# A nanobody against a Flavobacteriales arsenate reductase

The starting design is a 126-residue nanobody (VHH) that the predictions cannot place reliably on its target, an arsenate reductase from Flavobacteriales. All structures and binding effects described here are computed, and none is measured.

Target sequence: MVNTVFYIKTCDTSRKIIKDFGLIHGFNLREVKSKQITEGELEELAQMAGSFEALFSRRSRAFTQKNLKGQKLTESQLKALILEEYTFLKRPVVVHNNQIFIGSSSKEKEKLSAALKA

Starting nanobody: QVQLQESGGGLVMTGGSLRLSCAVSGRSLSSYSMAWFRQAPGKEREFVSGMGESGLLTYSADSVKDRFTISRDKTKNTVYLQMNSLKPEDTAVYYCAATKSAYRSELYKPEEYDYWGQGTQVTVSS

Predicted starting complex, target first:
């Protein structure tokens, strides 16, 4: 996968990371609301992340509204849910030199900063 | 390929309930997004309710979302439409449809569905 940022245009957190880390340059900016993530893209991300669970957001309004709390979801179900509903993908997802960085925690941002300097 | 066969239609009084079934053969229903559409005489086929491939996400037209519930039984390879509080405007031929598409924004569109049943008539009298 080329260097890519998976994000939603209306997500302030993702936009701030793109700006703060200068990701507009040298990255493919992949907006997933207007063009949903493909199965191939998602499988590559999961291979880098180690699981679909690592990519799955339980904070989505859809997660609460569909009463998914308390259900044990298999990897296959998590994959299907992300493909069906874009808000289940954690954001942003940054791919740099086949390394993956997921979300906006301080620890993850530190890892991304270090990777960009190497 | 997949084949779809609806059943459970009929005549029902206003305020009544009816349960439609869509038997899926040839392939597992778990490989498809499934939907119910309906067509009244002289009208275009319209989306009623749908279910994503996972079986965990469902969608309904605003006109039916509080009255109709889509579900499935993987053991019987069958999709259901539970219709409650039926009204005369619910009178139509109801069709079951299937597609491999996962794109939620397109699942309201009949042209996104590759496989269709022959339909079952629902008639709601006053």
């Amino acid at each position: 996968m080329v260097n890519t940022v998976f994000y939603i245009k209306t997500c302030d957190t993702s936009r701030k990371i793109i700006k703060d880390f200068g990701l507009i340059h040298g990255f493919n900016l992949r907006e997933v609301k207007s063009k949903q993530i493909t199965e191939g893209e998602l499988e590559e991300l999961a291979q880098m992340a180690g699981s679909f669970e690592a990519l799955f957001s339980r904070r989505s309004r859809a997660f609460t509204q569909k009463n998914l709390k308390g259900q044990k979801l298999t990897e296959s179900q998590l994959k299907a849910l992300i493909l069906e509903e874009y808000t289940f993908l954690k954001r942003p997802v940054v791919v740099h030199n086949n390394q993956i960085f997921i979300g906006s925690s301080s620890k993850e941002k530190e890892k991304l900063s270090a990777a960009l300097k190497a | 390929q997949v084949q779809l066969q609806e059943s459970g239609g009929g005549l029902v009084m206003t305020g009544g309930s009816l349960r439609l079934s869509c038997a899926v053969s040839g392939r597992s229903l778990s490989s498809y997004s499934m939907a119910w559409f309906r067509q009244a005489p002289g009208k275009e086929r319209e989306f009623v309710s749908g279910m994503g491939e996972s079986g965990l996400l469902t969608y309904s037209a605003d006109s039916v979302k509080d009255r109709f519930t889509i579900s499935r039984d993987k053991t019987k390879n069958t999709v259901y439409l539970q219709m409650n509080s039926l009204k005369p405007e619910d009178t139509a031929v109801y069709y079951c449809a299937a597609t491999k598409s996962a794109y939620r924004s397109e699942l309201y569109k009949p042209e996104e569905y590759d496989y269709w049943g022959q339909g079952t008539q629902v008639t709601v009298s006053s």

Residues are numbered sequentially along each chain, without an antibody numbering scheme. Each step mutates the nanobody and is compared with the incumbent, the best design so far.

## The CDR2 and CDR3 loops

Step 1 changes Leu57 to Phe in CDR2 and Arg104 to His in CDR3. Neither original residue has contacts that can be trusted, since the complex is unsettled. The pair ranks worse. Placement remains uncertain, so contacts offer no explanation.

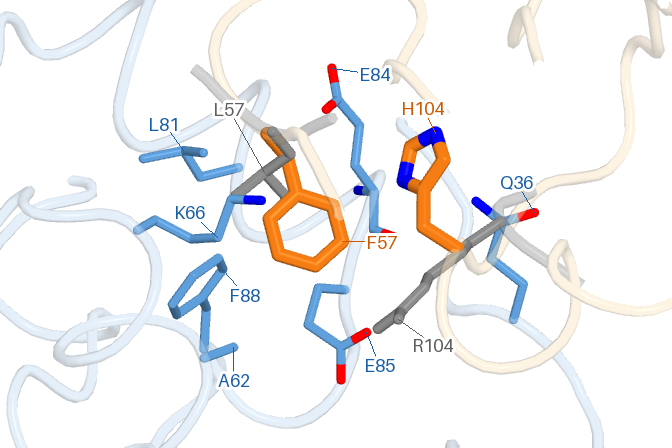
Leu57 to Phe and Arg104 to His near target Lys66, Leu81, Glu84 and Glu85, with old side chains gray, new ones orange and target residues blue. The close-ups each come from a single predicted structure, whose polar contacts are dashed; the text goes by what most predictions agree on, which may be fewer bonds.

Step 2 mutates Leu56 to Gln and Tyr59 to His in CDR2, and Tyr103 to Leu in CDR3, all without established partners. The combination is predicted to weaken binding. No dependable pose emerges, and the loss cannot be assigned to one mutation.

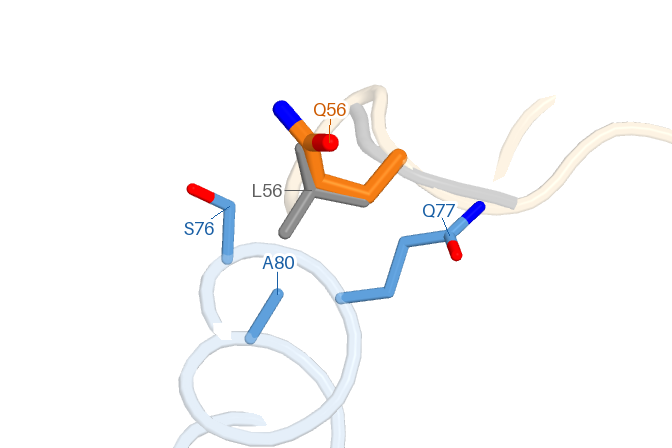
Leu56 to Gln near target Ser76, Gln77 and Ala80, with the old binder laid onto the new pose.

In step 3, again with no known contacts to begin from, the mutations are Leu57 to Glu, Thr58 to Glu and Ala102 to Ser. The result is computed to be unfavorable. CDR2 gains two negative charges, but the nanobody still has no definite site against which to interpret them.

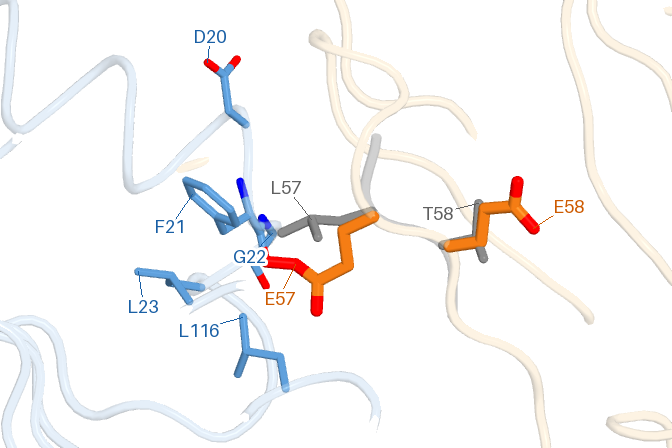
Leu57 to Glu and Thr58 to Glu near target Asp20, Phe21 and Leu23, with the old binder laid onto the new pose.

Step 4 applies Glu53 to Leu, Leu57 to Pro and Arg104 to Lys to the same unplaced design. This variant ranks worse, and its pose is also unresolved. Proline restricts the backbone and removes an amide hydrogen, though its share of the effect is unknown.

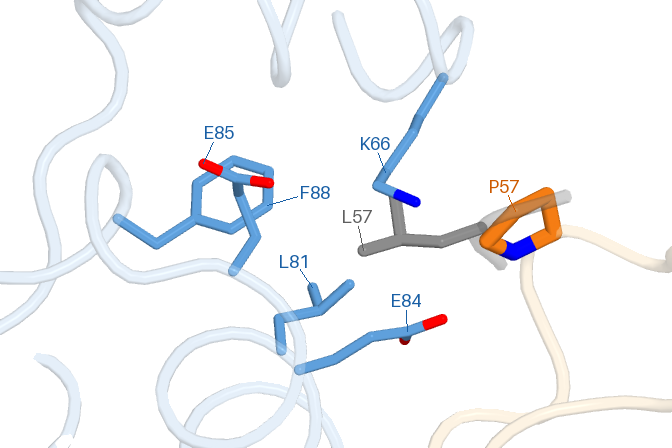
Leu57 to Pro near target Lys66, Leu81 and Phe88.

Step 5 makes a single CDR2 mutation, Tyr59 to Leu, where the tyrosine has no identifiable partner. It is predicted to be helpful. The nanobody now takes a definable position, yet Leu59 has no lasting contact with the target, so any benefit is probably indirect. This design becomes the incumbent.

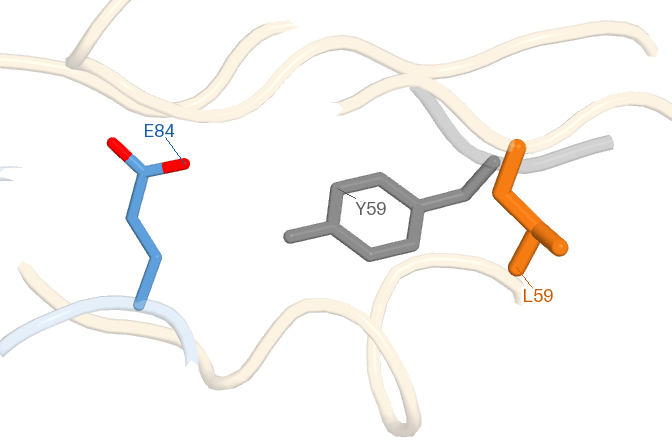
Tyr59 to Leu, shown with target Glu84.

## Around target Glu84 and Lys66

Step 6 combines Gly52 to Leu, Glu53 to Arg and Ser105 to Arg. Beforehand, Gly52 grazes target Glu84, which lies in a helix. Glu53 rests against target Ala80 and Glu84 and hydrogen-bonds to the latter through its backbone, while Ser105 has no regular partner. Together the mutations are predicted to strengthen binding, and all are kept.

The pose shifts. Leu52 lies against Glu84, Arg53 only brushes it, and Arg105 just reaches target Lys33. Nanobody Arg104 gains a salt bridge to target Glu85, and the backbone of Leu56 bonds to target Asn67. Nanobody Ser54 leaves target Ala80 and Leu81, and Leu57 leaves target Lys66. Added packing and the removal of an acid beside Glu84 could both contribute, but neither is isolated.

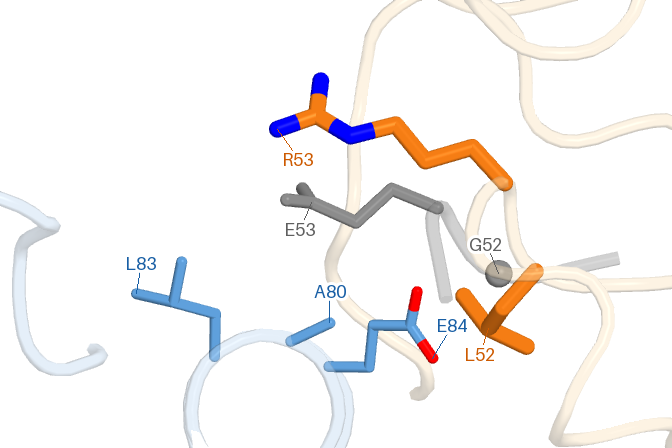
Glu53 to Arg and Gly52 to Leu near target Ala80, Leu83 and Glu84.

Step 7 returns Leu59 to Tyr and changes Glu106 to Tyr in CDR3. Neither outgoing residue is in steady contact with the target. The design ranks better and takes over as incumbent. Tyr59 settles against target Lys66, Leu57 regains that lysine, and the Thr58 backbone hydrogen-bonds to it, while the bond from Leu56 to target Asn67 disappears. Tyr106 finds no consistent partner.

An aromatic ring suits the long aliphatic stem of a lysine, which may explain the gain, although Tyr106 could act indirectly. Read alongside step 5, this suggests that the preference at position 59 depends on the rest of the design.

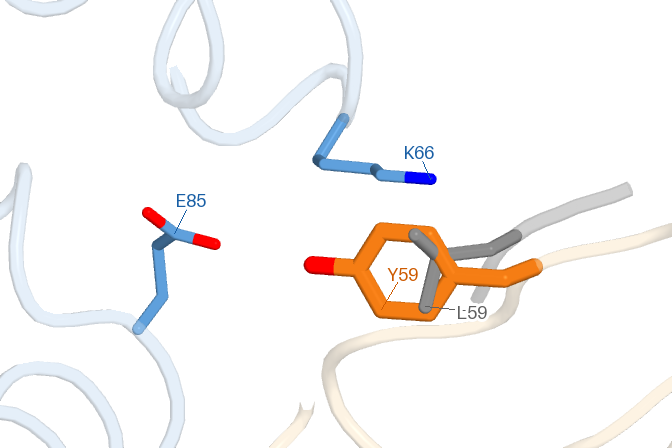
Leu59 to Tyr near target Lys66 and Glu85.

Step 8 introduces Leu52 to Ser, Leu57 to Val and Arg104 to His. In the incumbent, Leu52 covers target Glu84, and Leu57 nestles among target Lys66, Leu81 and Phe88. Arg104 forms a backbone-to-backbone hydrogen bond with Glu84 as well as its salt bridge to Glu85. Predicted binding diminishes sharply, and the complex loses its defined arrangement. Shortening two packing side chains and substituting a mostly neutral histidine for the arginine plausibly undermines several contacts at once.

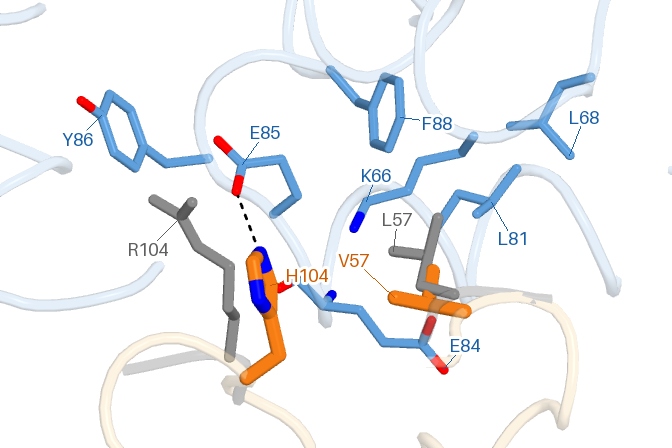
Leu57 to Val and Arg104 to His near target Lys66, Leu81, Glu84, Glu85 and Phe88.

Step 9 mutates Arg104 to Ile alone, at the residue that engages both the backbone of target Glu84 and the carboxylate of Glu85. The mutation is predicted to be very harmful. Ile104 retains the backbone bond but cannot form the salt bridge, which points to the long, positively charged side chain as the important feature.

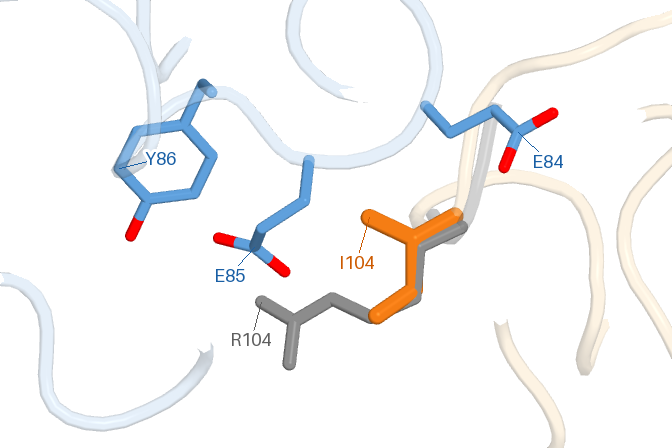
Arg104 to Ile near target Glu84, Glu85 and Tyr86.

## CDR3 and its flanks

Step 10 changes Thr99 to Leu, Ala102 to Pro and Glu112 to Ser. Of these, only Ala102 has a regular partner, target Leu83. The set is computed to be favorable and is carried forward. Pro102 makes glancing contact with target Glu84, and Leu99 and Ser112 remain uninvolved. The contacts do not account for the gain, though proline might stiffen CDR3 in a useful shape.

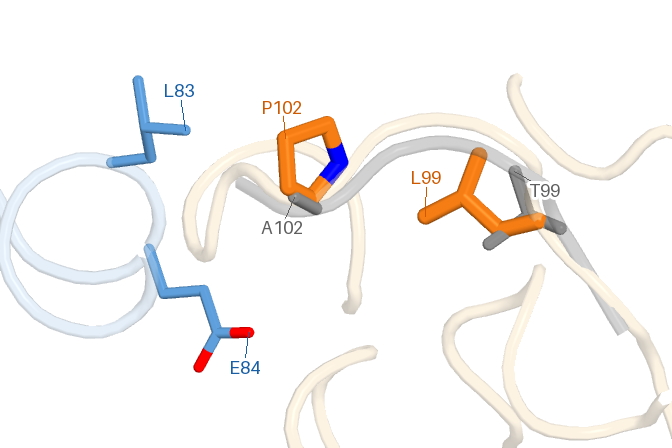
Ala102 to Pro and Thr99 to Leu, shown with target Leu83 and Glu84.

Step 11 reverses a charge with Arg105 to Glu. By now the arginine hydrogen-bonds to the backbone of target Ser34 and leans on Gln36, both in a loop. The swap is predicted to be harmless, ranking about level with the incumbent, which is retained. Glu105 merely skims Gln36, so the arginine's contacts appear to add little.

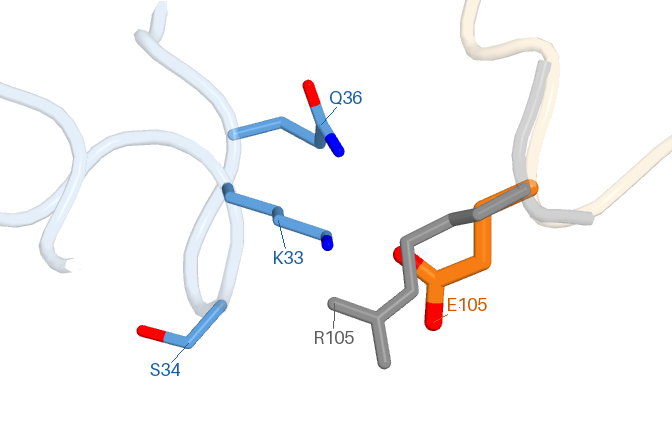
Arg105 to Glu near target Lys33, Ser34 and Gln36.

## The CDR2 face

Step 12 mutates Ser54 to Tyr, Leu57 to Phe and Pro102 to Leu. Ser54 hydrogen-bonds to target Glu84 through both backbone and side chain, Leu57 fits against target Lys66, Leu81 and Phe88, and Pro102 lightly contacts Glu84. The variant ranks far worse and can no longer be placed reliably. Crowding by the larger side chains or loss of the serine's bonds may be responsible, but the mutations cannot be separated.

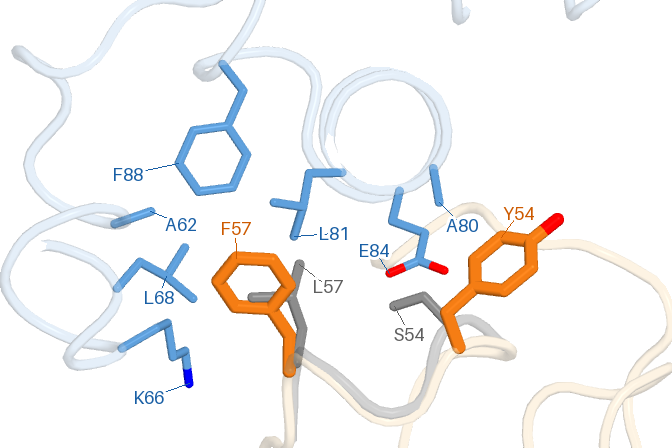
Leu57 to Phe and Ser54 to Tyr near target Lys66, Leu81, Glu84 and Phe88, with the variant laid onto the earlier design's pose.

In step 13, Tyr59 to Trp replaces the ring that lies along target Lys66. This is predicted to weaken binding greatly. The pose becomes uncertain, perhaps because the broader indole does not fit where tyrosine does.

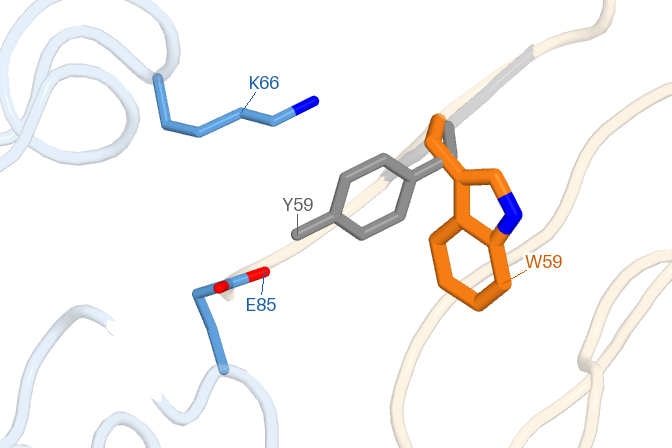
Tyr59 to Trp near target Lys66 and Glu85, with the variant laid onto the earlier design's pose.

Step 14 changes Leu52 to Tyr, at a residue that presses against target Glu84. The mutation is computed to be strongly unfavorable. Tyr52 still contacts Glu84, but Arg53 loses the backbone hydrogen bond it makes to that residue in the incumbent. Nanobody Tyr103 also slides from target Gln36 and Ile37 to Thr38 and the backbone of Glu39. The extra bulk probably pushes both loops out of register.

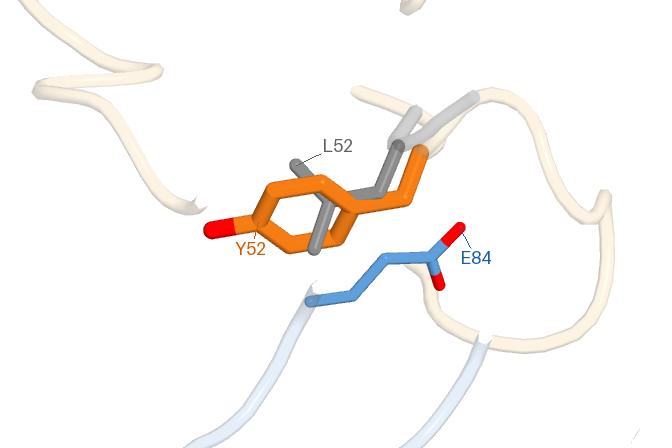
Leu52 to Tyr beside target Glu84.

## CDR3 at the target's Gln36 loop

Step 15 mutates Tyr103 to Met. The tyrosine contacts target Gln36, Ile37 and Leu83 and hydrogen-bonds to the Ile37 backbone. Predicted binding is about unchanged, and the incumbent stands. Met103 keeps only the Gln36 contact, and nanobody Arg105 moves off Gln36. That these losses cost so little suggests a tolerant edge of the interface.

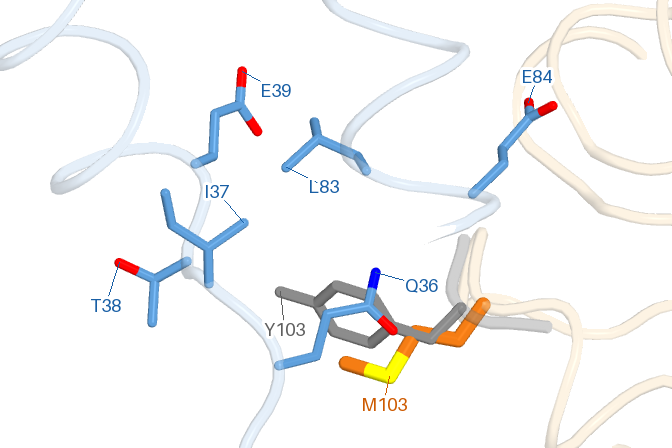
Tyr103 to Met near target Gln36, Ile37 and Leu83.

## The complex as a whole

The best design is the one from step 10. It ranks far better than the start, and its interface is predicted with confidence. It carries Gly52 to Leu, Glu53 to Arg, Thr99 to Leu, Ala102 to Pro, Ser105 to Arg, Glu106 to Tyr and Glu112 to Ser.

Final nanobody: QVQLQESGGGLVMTGGSLRLSCAVSGRSLSSYSMAWFRQAPGKEREFVSGMLRSGLLTYSADSVKDRFTISRDKTKNTVYLQMNSLKPEDTAVYYCAALKSPYRRYLYKPESYDYWGQGTQVTVSS

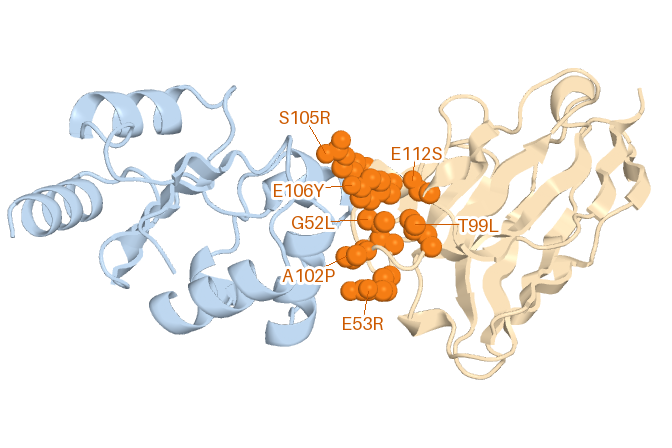
The final complex, with the target pale blue, the nanobody pale orange and side chains that differ from the start as orange spheres.

The predictions favor a binder centered on target Glu84 and Glu85. Nanobody Leu52 lies against Glu84, while the backbones of Arg53, Ser54 and Arg104 and the small hydroxyl side chain of Ser54 hydrogen-bond to it. The clearest side-chain preference is for arginine at 104, where it pairs with Glu85.

Beside this center, the modelled interface uses moderately sized hydrophobic groups: nanobody Leu56 on target Gln77 and Leu81, and Leu57 on target Lys66, Leu81 and Phe88. The Thr58 backbone and the Tyr59 ring also hold Lys66. Every variant replacing Leu57 ranks worse, though always in company with other mutations. Positions 103 and 105, facing the Gln36 loop, tolerate methionine and glutamate respectively.

The predictions argue most clearly against giving up the salt bridge at 104 and against larger aromatic side chains, namely tyrosine at 52 and tryptophan at 59.